A binder for this site on the DUF7695 domain-containing protein, from the Bacteroidota/Chlorobiota group, faces mixed chemistry. Strand, helix and loop meet here, placing nonpolar side chains beside polar groups that need new hydrogen-bond partners when water is displaced. The binder is a nanobody, numbered sequentially along its chain rather than by an antibody convention. All structures and outcomes here are computed predictions, with no experiment behind them.

Target sequence: MKDLIRNAIQTPDGTIIESTHRHDYVTHKDDLTGKTYMVDGGLQYTRSSVHEDQKYLHLYNDEPHEVQAKVLTWGTYGINGDQPLKHVSISEMDTAHIGNVLAMPNISSVHRECMKVELERRSHDNAE

Starting nanobody: EVQLVESGGGLVQAGGSLRLFCAASGFTLEDAVVAWLRQAPGKRREWVALISRDDNTAYADSVKDRFTISRDNAKNTVSLQMNSLKPEDTAIYFCARLSDDQNDLWGQGTQVTVSS

Predicted structure:
């Protein structure tokens, strides 16, 4: 069974809107149609507008690793927990940060697997 | 706005006890899943204890029966009682909030040193 890794739609004026985490509500008023389009809920409990003229751009965990690491995101308050919340892709996370997250016992399986593969990829690059 | 701060670390003899505290500001720990993790010099961070929203607890095998995690909602803290300490328990101890919204929040850590 495939797991969702990208919750996104394209509106008729070409605009792409994406929801990357649970409380990420995104809207767009389309310049061609005048309609409002939306995505919400990140990768779980997803919601979207249902206009017949929107395109679904959903991706799943059967994509190549490089794609998964660019679309999956993780939120951080900084290494010392003293910065505002910021979402970065797994590909952009520092290696030590990924390791710290993987030490947590209760992360989603799609994030855990992508992070493990990313660390393996980076260790292969350094072994040469 | 949101912050976790660890305290209670220090130097202790093997076989001794120490109690760590994790205090939250900007949010309530009552609704949080909280973990203690530790990092020894030159090693990766590892989890040691977890307390769920419903006060269910889980422990790493290396600390079972020696460490106890508990929550104090009145003080908005989580604590880690560490008994029968061993030199291999020497590490920086971090508390962390686990979030369904797929983010991490860490404290700055508190040093625990167990001498022979």
């Amino acid at each position: 069974m495939k797991d969702l890794i990208r919750n996104a739609i394209q509106t008729p004026d070409g605009t792409i809107i994406e929801s990357t985490h649970r409380h990420d509500y995104v809207t767009h008023k389309d310049d061609l149609t005048g309609k409002t389009y939306m995505v919400d809920g990140g990768l779980q409990y997803t919601r979207s507008s249902v206009h017949e003229d929107q395109k679904y751009l959903h991706l799943y965990n059967d994509e190549p690793h490089e794609v998964q690491a660019k679309v999956l995101t993780w939120g951080t308050y900084g290494i010392n927990g003293d910065q505002p919340l910021k979402h970065v892709s797994i590909s952009e996370m520092d290696t030590a940060h990924i390791g710290n997250v993987l030490a947590m016992p209760n992360i989603s399986s799609v994030h855990r697997e992508c992070m493990k593969v990313e660390l393996e990829r980076r260790s292969h690059d350094n072994a040469e | 706005e949101v912050q976790l701060v660890e305290s209670g670390g220090g130097l202790v003899q093997a076989g001794g006890s120490l109690r760590l505290f994790c205090a939250a500001s900007g949010f309530t720990l009552e609704d949080a899943v909280v973990a203690w993790l530790r990092q020894a010099p030159g090693k990766r961070r590892e989890w040691v204890a977890l307390i769920s929203r419903d006060d269910n607890t889980a422990y790493a095998d290396s600390v079972k029966d020696r460490f106890t995690i508990s929550r104090d909602n009145a003080k908005n803290t989580v604590s880690l009682q560490m008994n029968s300490l061993k030199p291999e328990d020497t590490a920086i101890y971090f508390c962390a909030r686990l979030s369904d919204d797929q983010n991490d929040l860490w404290g700055q850590g508190t040093q625990v040193t167990v001498s022979s």

The starting design relies on its third binding loop, CDR3. There, Gln102 and Asp104 make backbone hydrogen bonds with the target's strand residue Gly75, and Asp100 forms a salt bridge with target Arg22. Framework residues Leu37, Trp47 and Trp106 cover target Ala103, Pro105 and Met104, respectively. Each mutant is compared with the template, meaning the best design so far.

The first mutant, D100E/D101P/N103G/D104R in CDR3, is predicted to be strongly deleterious. The nanobody docks differently, losing the salt bridge and Asp104's hydrogen bonds to target Trp74, Gly75 and His97. Its new Glu100 and Arg104 lie near like charges, target Asp94 and Arg122. Charge reversal and altered loop flexibility could both contribute, but the four edits cannot be separated.

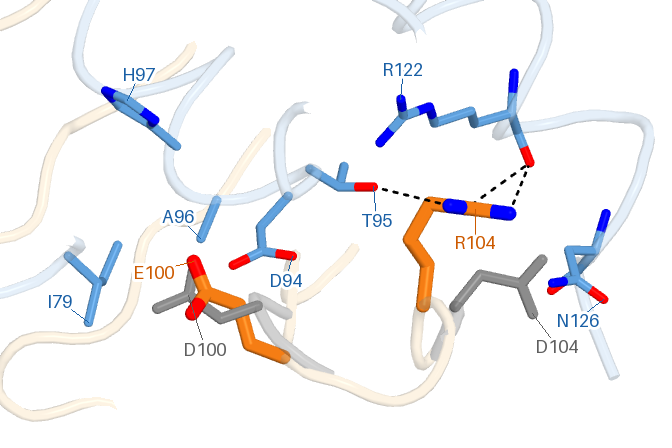
D104R and D100E near target Asp94, Thr95 and Arg122, with the binders superimposed, old side chains gray, new ones orange and target residues blue. Only one of the repeated predictions is pictured each time, with dashes for its possible hydrogen bonds; only those that persist from model to model count as bonds in the text.

N103D alone is predicted to be neutral, and the template stays. Binder Asn103 rests against target Gly75 and Leu85, while the similarly sized Asp keeps only the Gly75 contact. A negative charge seems tolerable here.

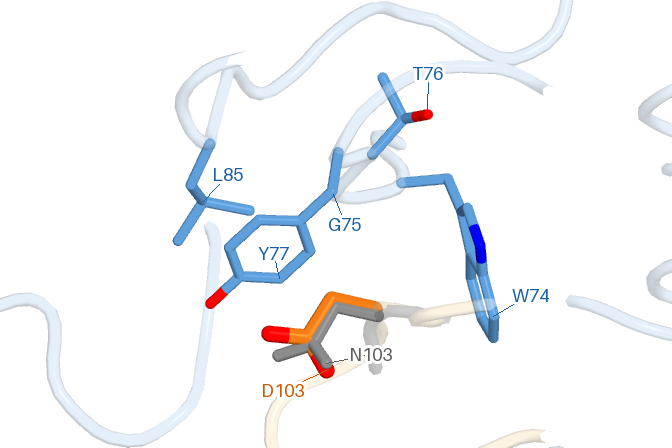
N103D beside target Gly75 and Leu85.

With A96G/D101Y/Q102L/L105E, all in CDR3, the modelled interface deteriorates sharply. No reliable binding arrangement emerges, so only the old contacts offer clues. In the template, Asp101 hydrogen-bonds to the backbone of target Arg22 and His23, Gln102 bonds to target His111, and Leu105 lies against target Tyr77. Exchanging polar and nonpolar character at these positions may disrupt too much at once.

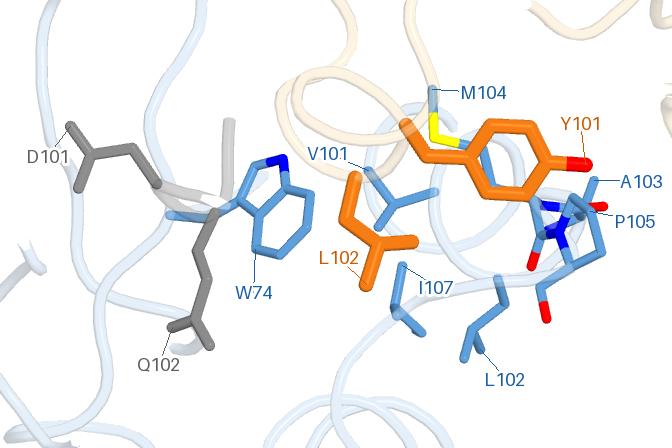
D101Y and Q102L overlaid on the template's pose, near target Trp74, Met104 and Ile107.

The modelled interaction gets stronger with A32D/V33F/N103D/D104E, which becomes the template. In CDR1, position 32 still has no lasting contact, but Phe33 reaches target Pro105 and Asn106, which Val did not. Binder Asp103 gains a hydrogen bond to target His87. Binder Glu104, one methylene longer than Asp, keeps the bonds to target Trp74, Gly75 and His97 and adds others to Thr76 and the Tyr77 backbone. These gains may outweigh the hydrogen bonds lost by binder Arg45 and Arg97, though no single edit can take the credit.

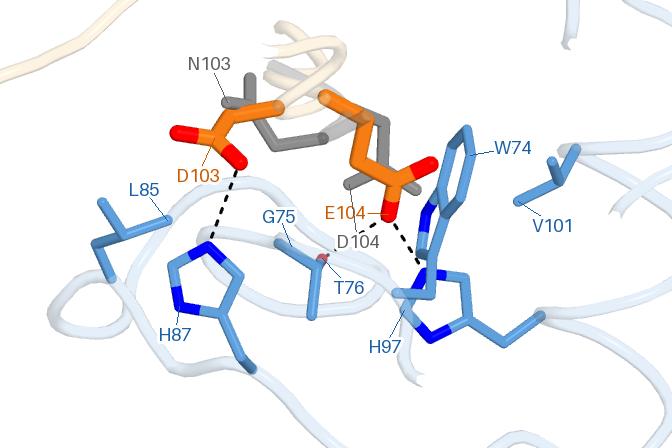
D104E and N103D among target Trp74, Thr76, His87 and His97.

Shortening a CDR3 amide with Q102N leaves the modelled interface about as good, and the edit is not kept. In this template Gln102 only grazes target Trp74, Gly75, Ile107 and Ser108. Asn still brushes the first two, so there is apparently little to lose.

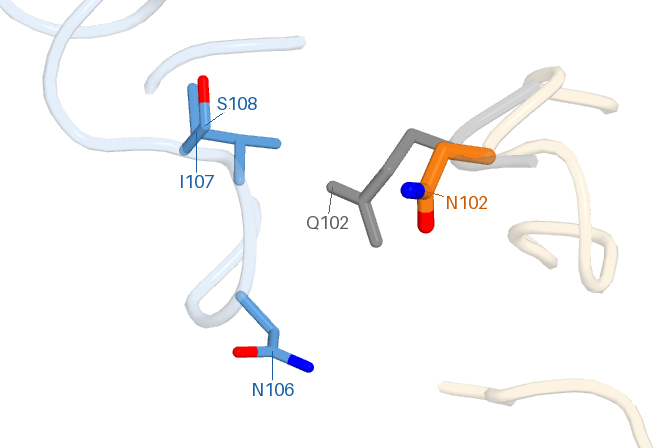
Q102N near target Asn106, Ile107 and Ser108.

D100Y makes the modelled interaction much weaker. The salt bridge to target Arg22 disappears, and Tyr finds no stable partner. The nanobody shifts, taking its Leu98 off target Met104 and its Asp101 out of packing contact with target His23. Lost charge, added bulk or both could be responsible.

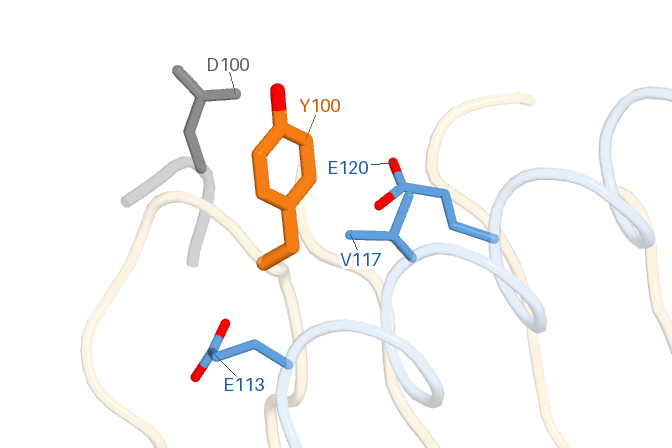
D100Y with the binders superimposed, near target Glu113, Val117 and Glu120.

In CDR1, E30L is predicted to be neutral and is not adopted. Neither side chain holds a contact with the target, which probably explains why such a large chemical change matters so little.

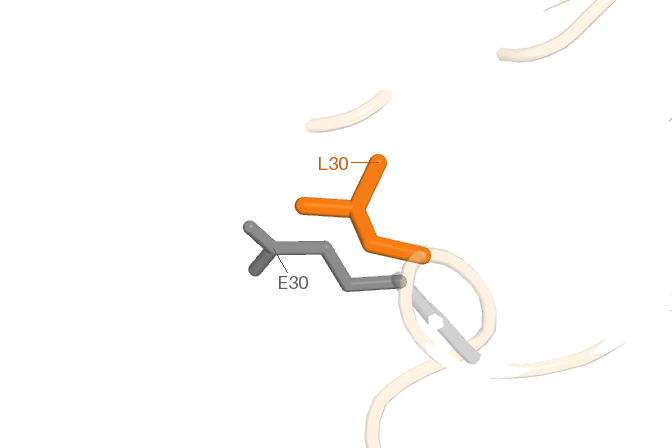
E30L, with no target residue close enough to draw.

For L98K/D101E/D103V/E104R, the prediction is strongly deleterious, and the nanobody cannot be placed with confidence. Lys replaces a leucine that lay against target Trp74, Met104 and Asn106. Arg replaces the carboxylate bonded to target Trp74, Thr76 and His97. Putting a hydrogen-bond donor where an acceptor sat is a plausible cause, although it is not isolated.

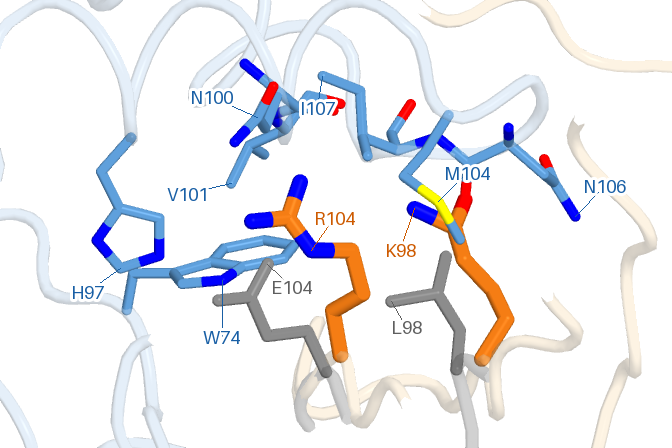
E104R and L98K near target Trp74, His97 and Met104.

The modelled interface deteriorates greatly with F33Y/L50F/D100V/L105I. Packing changes modestly: binder Tyr33 keeps target Asn106, Phe50 in CDR2 covers target Pro105 and Asn106, and Ile105 stays on target Tyr77. Binder Val100, however, only skims target Arg22 and cannot form a salt bridge. Together with D100Y, this makes position 100 the leading suspect.

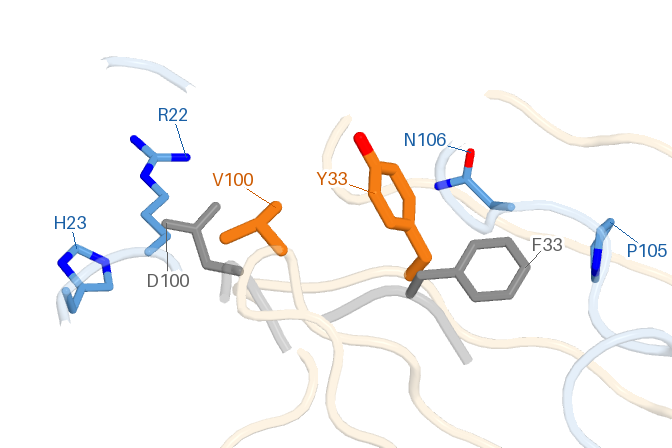
D100V and F33Y with target Arg22, His23, Pro105 and Asn106.

F33I/R97Q/L98G/D103E is predicted to be neutral overall, so the template stands. Binder Ile33 and Gln97 make only glancing contacts, and Glu103 keeps just target Gly75. Binder Gly98 gives up side-chain packing but hydrogen-bonds through its backbone to target Asn106, while Asp101 moves against target Asn106 and Ile107. Notice that Asp100 loses its salt bridge without a net penalty, which suggests that other contacts can stand in for it.

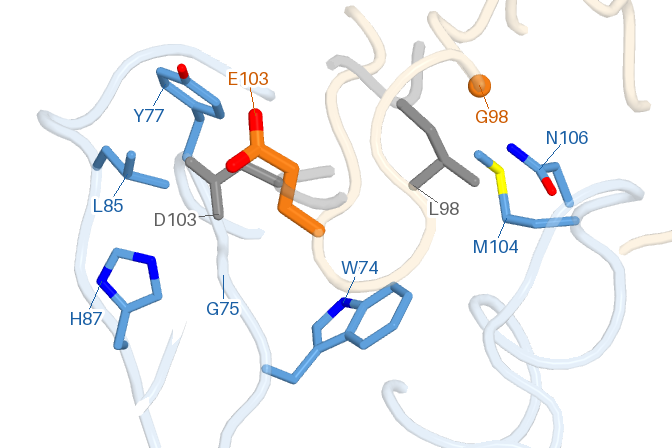
D103E and L98G near target Gly75, His87, Met104 and Asn106.

Enlarging a CDR2 side chain with L50W has little effect on the modelled interaction and is not carried forward. Both Leu and Trp lie against target Pro105, and the larger ring finds no additional partner.

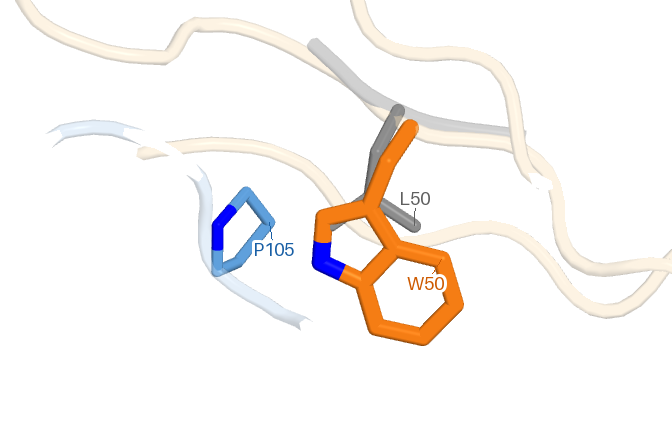
L50W beside target Pro105.

F33V/D101L/Q102P/E104D is predicted to be highly deleterious, yielding no dependable pose. Val33 and Asp104 were compatible with a docked starting design, so suspicion falls on the other two edits. Leu101 lacks the polar side chain that sat by target His23. Pro102 has no backbone NH and restricts the loop's shape, which could hinder pairing with the target strand.

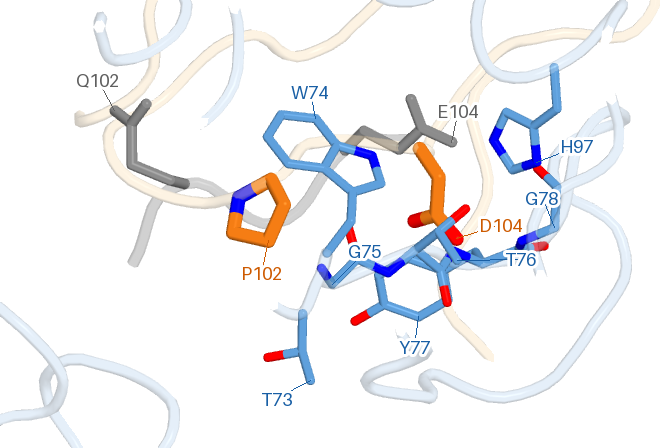
E104D and Q102P overlaid on the template's pose, with target Trp74, Gly75, Thr76 and His97.

With F33L, the modelled interaction is about as strong as before, and Phe stays. Leu keeps target Asn106 but loses Pro105, while binder Leu98 and Gln102 gain packing elsewhere. An aromatic ring seems optional at this position.

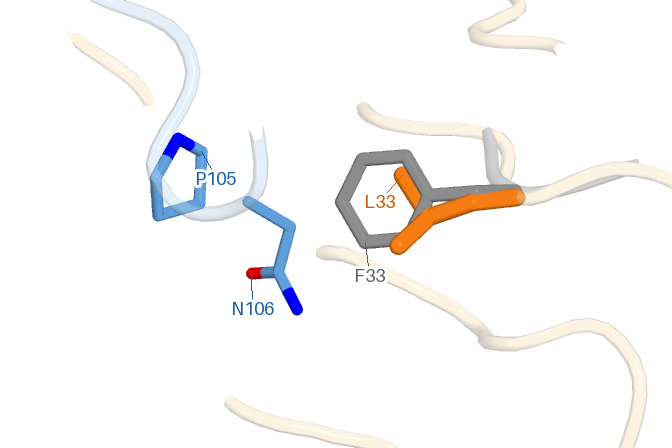
F33L beside target Pro105 and Asn106.

L98Q, in CDR3, is predicted to be beneficial and joins the template. Gln gives up leucine's contact with target Trp74, still lies against Met104 and Asn106, and adds a hydrogen bond to the Asn106 backbone. Its amide tip appears to suit this border between nonpolar and polar surface. Nearby, binder Ser99 and Asp101 gain backbone hydrogen bonds to target Arg22 and Ser108, respectively, while Asp100's salt bridge and some packing on target His23 and Leu85 are lost. One edit can thus rearrange contacts along a whole loop.

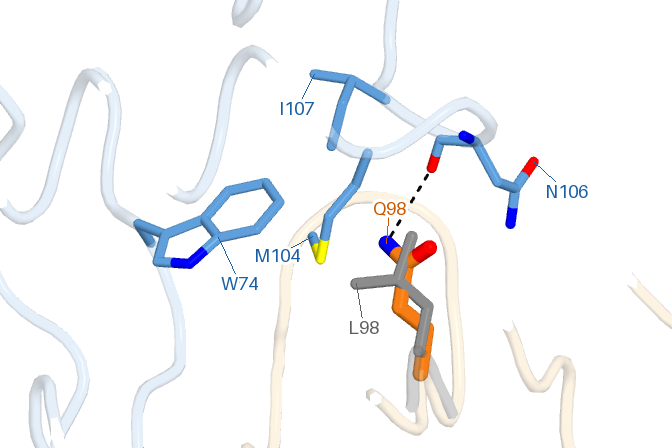
L98Q among target Trp74, Met104, Asn106 and Ile107.

The modelled interaction gets far weaker with F33L/R53W/Q102H/E104Q, and no convincing complex forms. Leu33 was tolerated earlier, and Arg53 in CDR2 had no persistent contact, which points tentatively to CDR3. His102 may fit poorly where Gln lay against target Trp74 and His111, and Gln104 removes the charge from a cluster of hydrogen bonds.

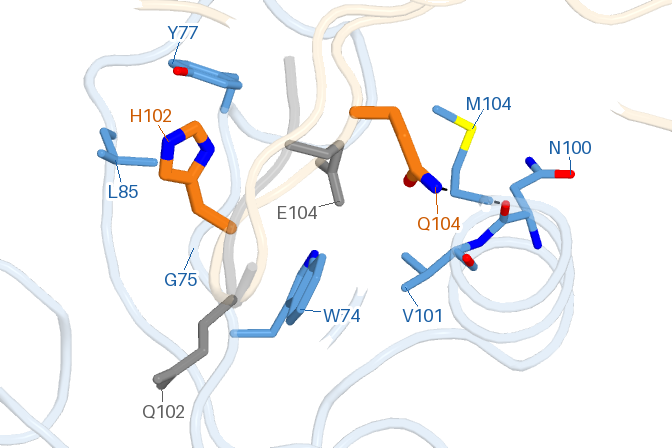
E104Q and Q102H near target Trp74, Gly75 and Tyr77.

Reversing a charge at the base of CDR3 with R97E is predicted to be neutral, leaving the template in place. Arg hardly reaches target Tyr77, and Glu has no stable contact. Binder Ser99 loses its bond to target Arg22 at little apparent cost.

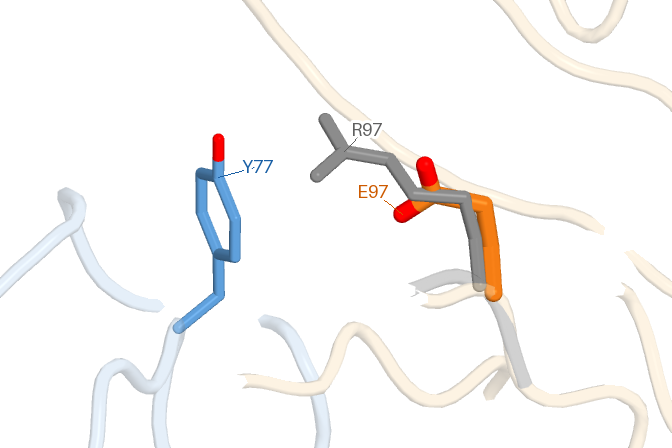
R97E near target Tyr77.

The best design overall carries A32D/V33F/L98Q/N103D/D104E. Its modelled interface is much improved over the start and is predicted with confidence.

Final nanobody: EVQLVESGGGLVQAGGSLRLFCAASGFTLEDDFVAWLRQAPGKRREWVALISRDDNTAYADSVKDRFTISRDNAKNTVSLQMNSLKPEDTAIYFCARQSDDQDELWGQGTQVTVSS

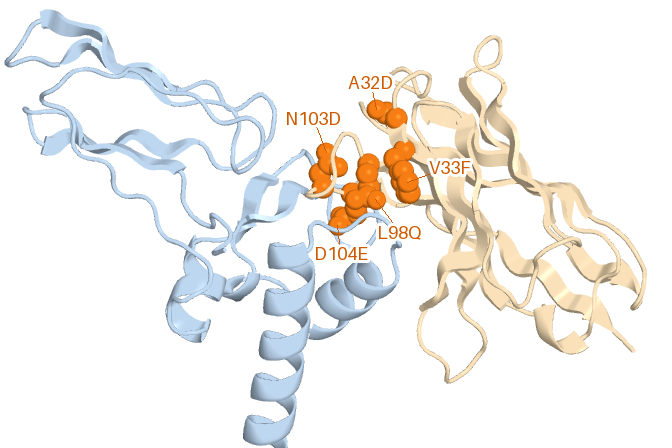
The whole final complex, with the target pale blue, the binder pale orange and side chains that differ from the start as orange spheres.

The predictions favor a CDR3 that pairs its backbone with target Gly75 through positions 102 and 104. At 104 they favor a carboxylate, with Glu reaching target Trp74, Thr76 and His97, and at 102 an amide. Gln at 98, which both packs and hydrogen-bonds, is the only edit predicted to help on its own. Asp is best retained at 100, even where its salt bridge is absent, and probably at 101, although that position was never changed alone.

Around this loop, the models favor nonpolar cover for target Ala103, Met104 and Pro105 from binder positions 33, 37, 47, 50 and 106, and for target Tyr77 from Val2 and Leu105. Phe or Leu serves at 33 and Leu or Trp at 50, while binder positions 30, 97 and 103 allow some variation. The predictions argue against Tyr at 100 and, less certainly because the edits came in groups, against Val at 100, proline or hydrophobic replacements at 101 and 102, and loss of the negative charge at 104.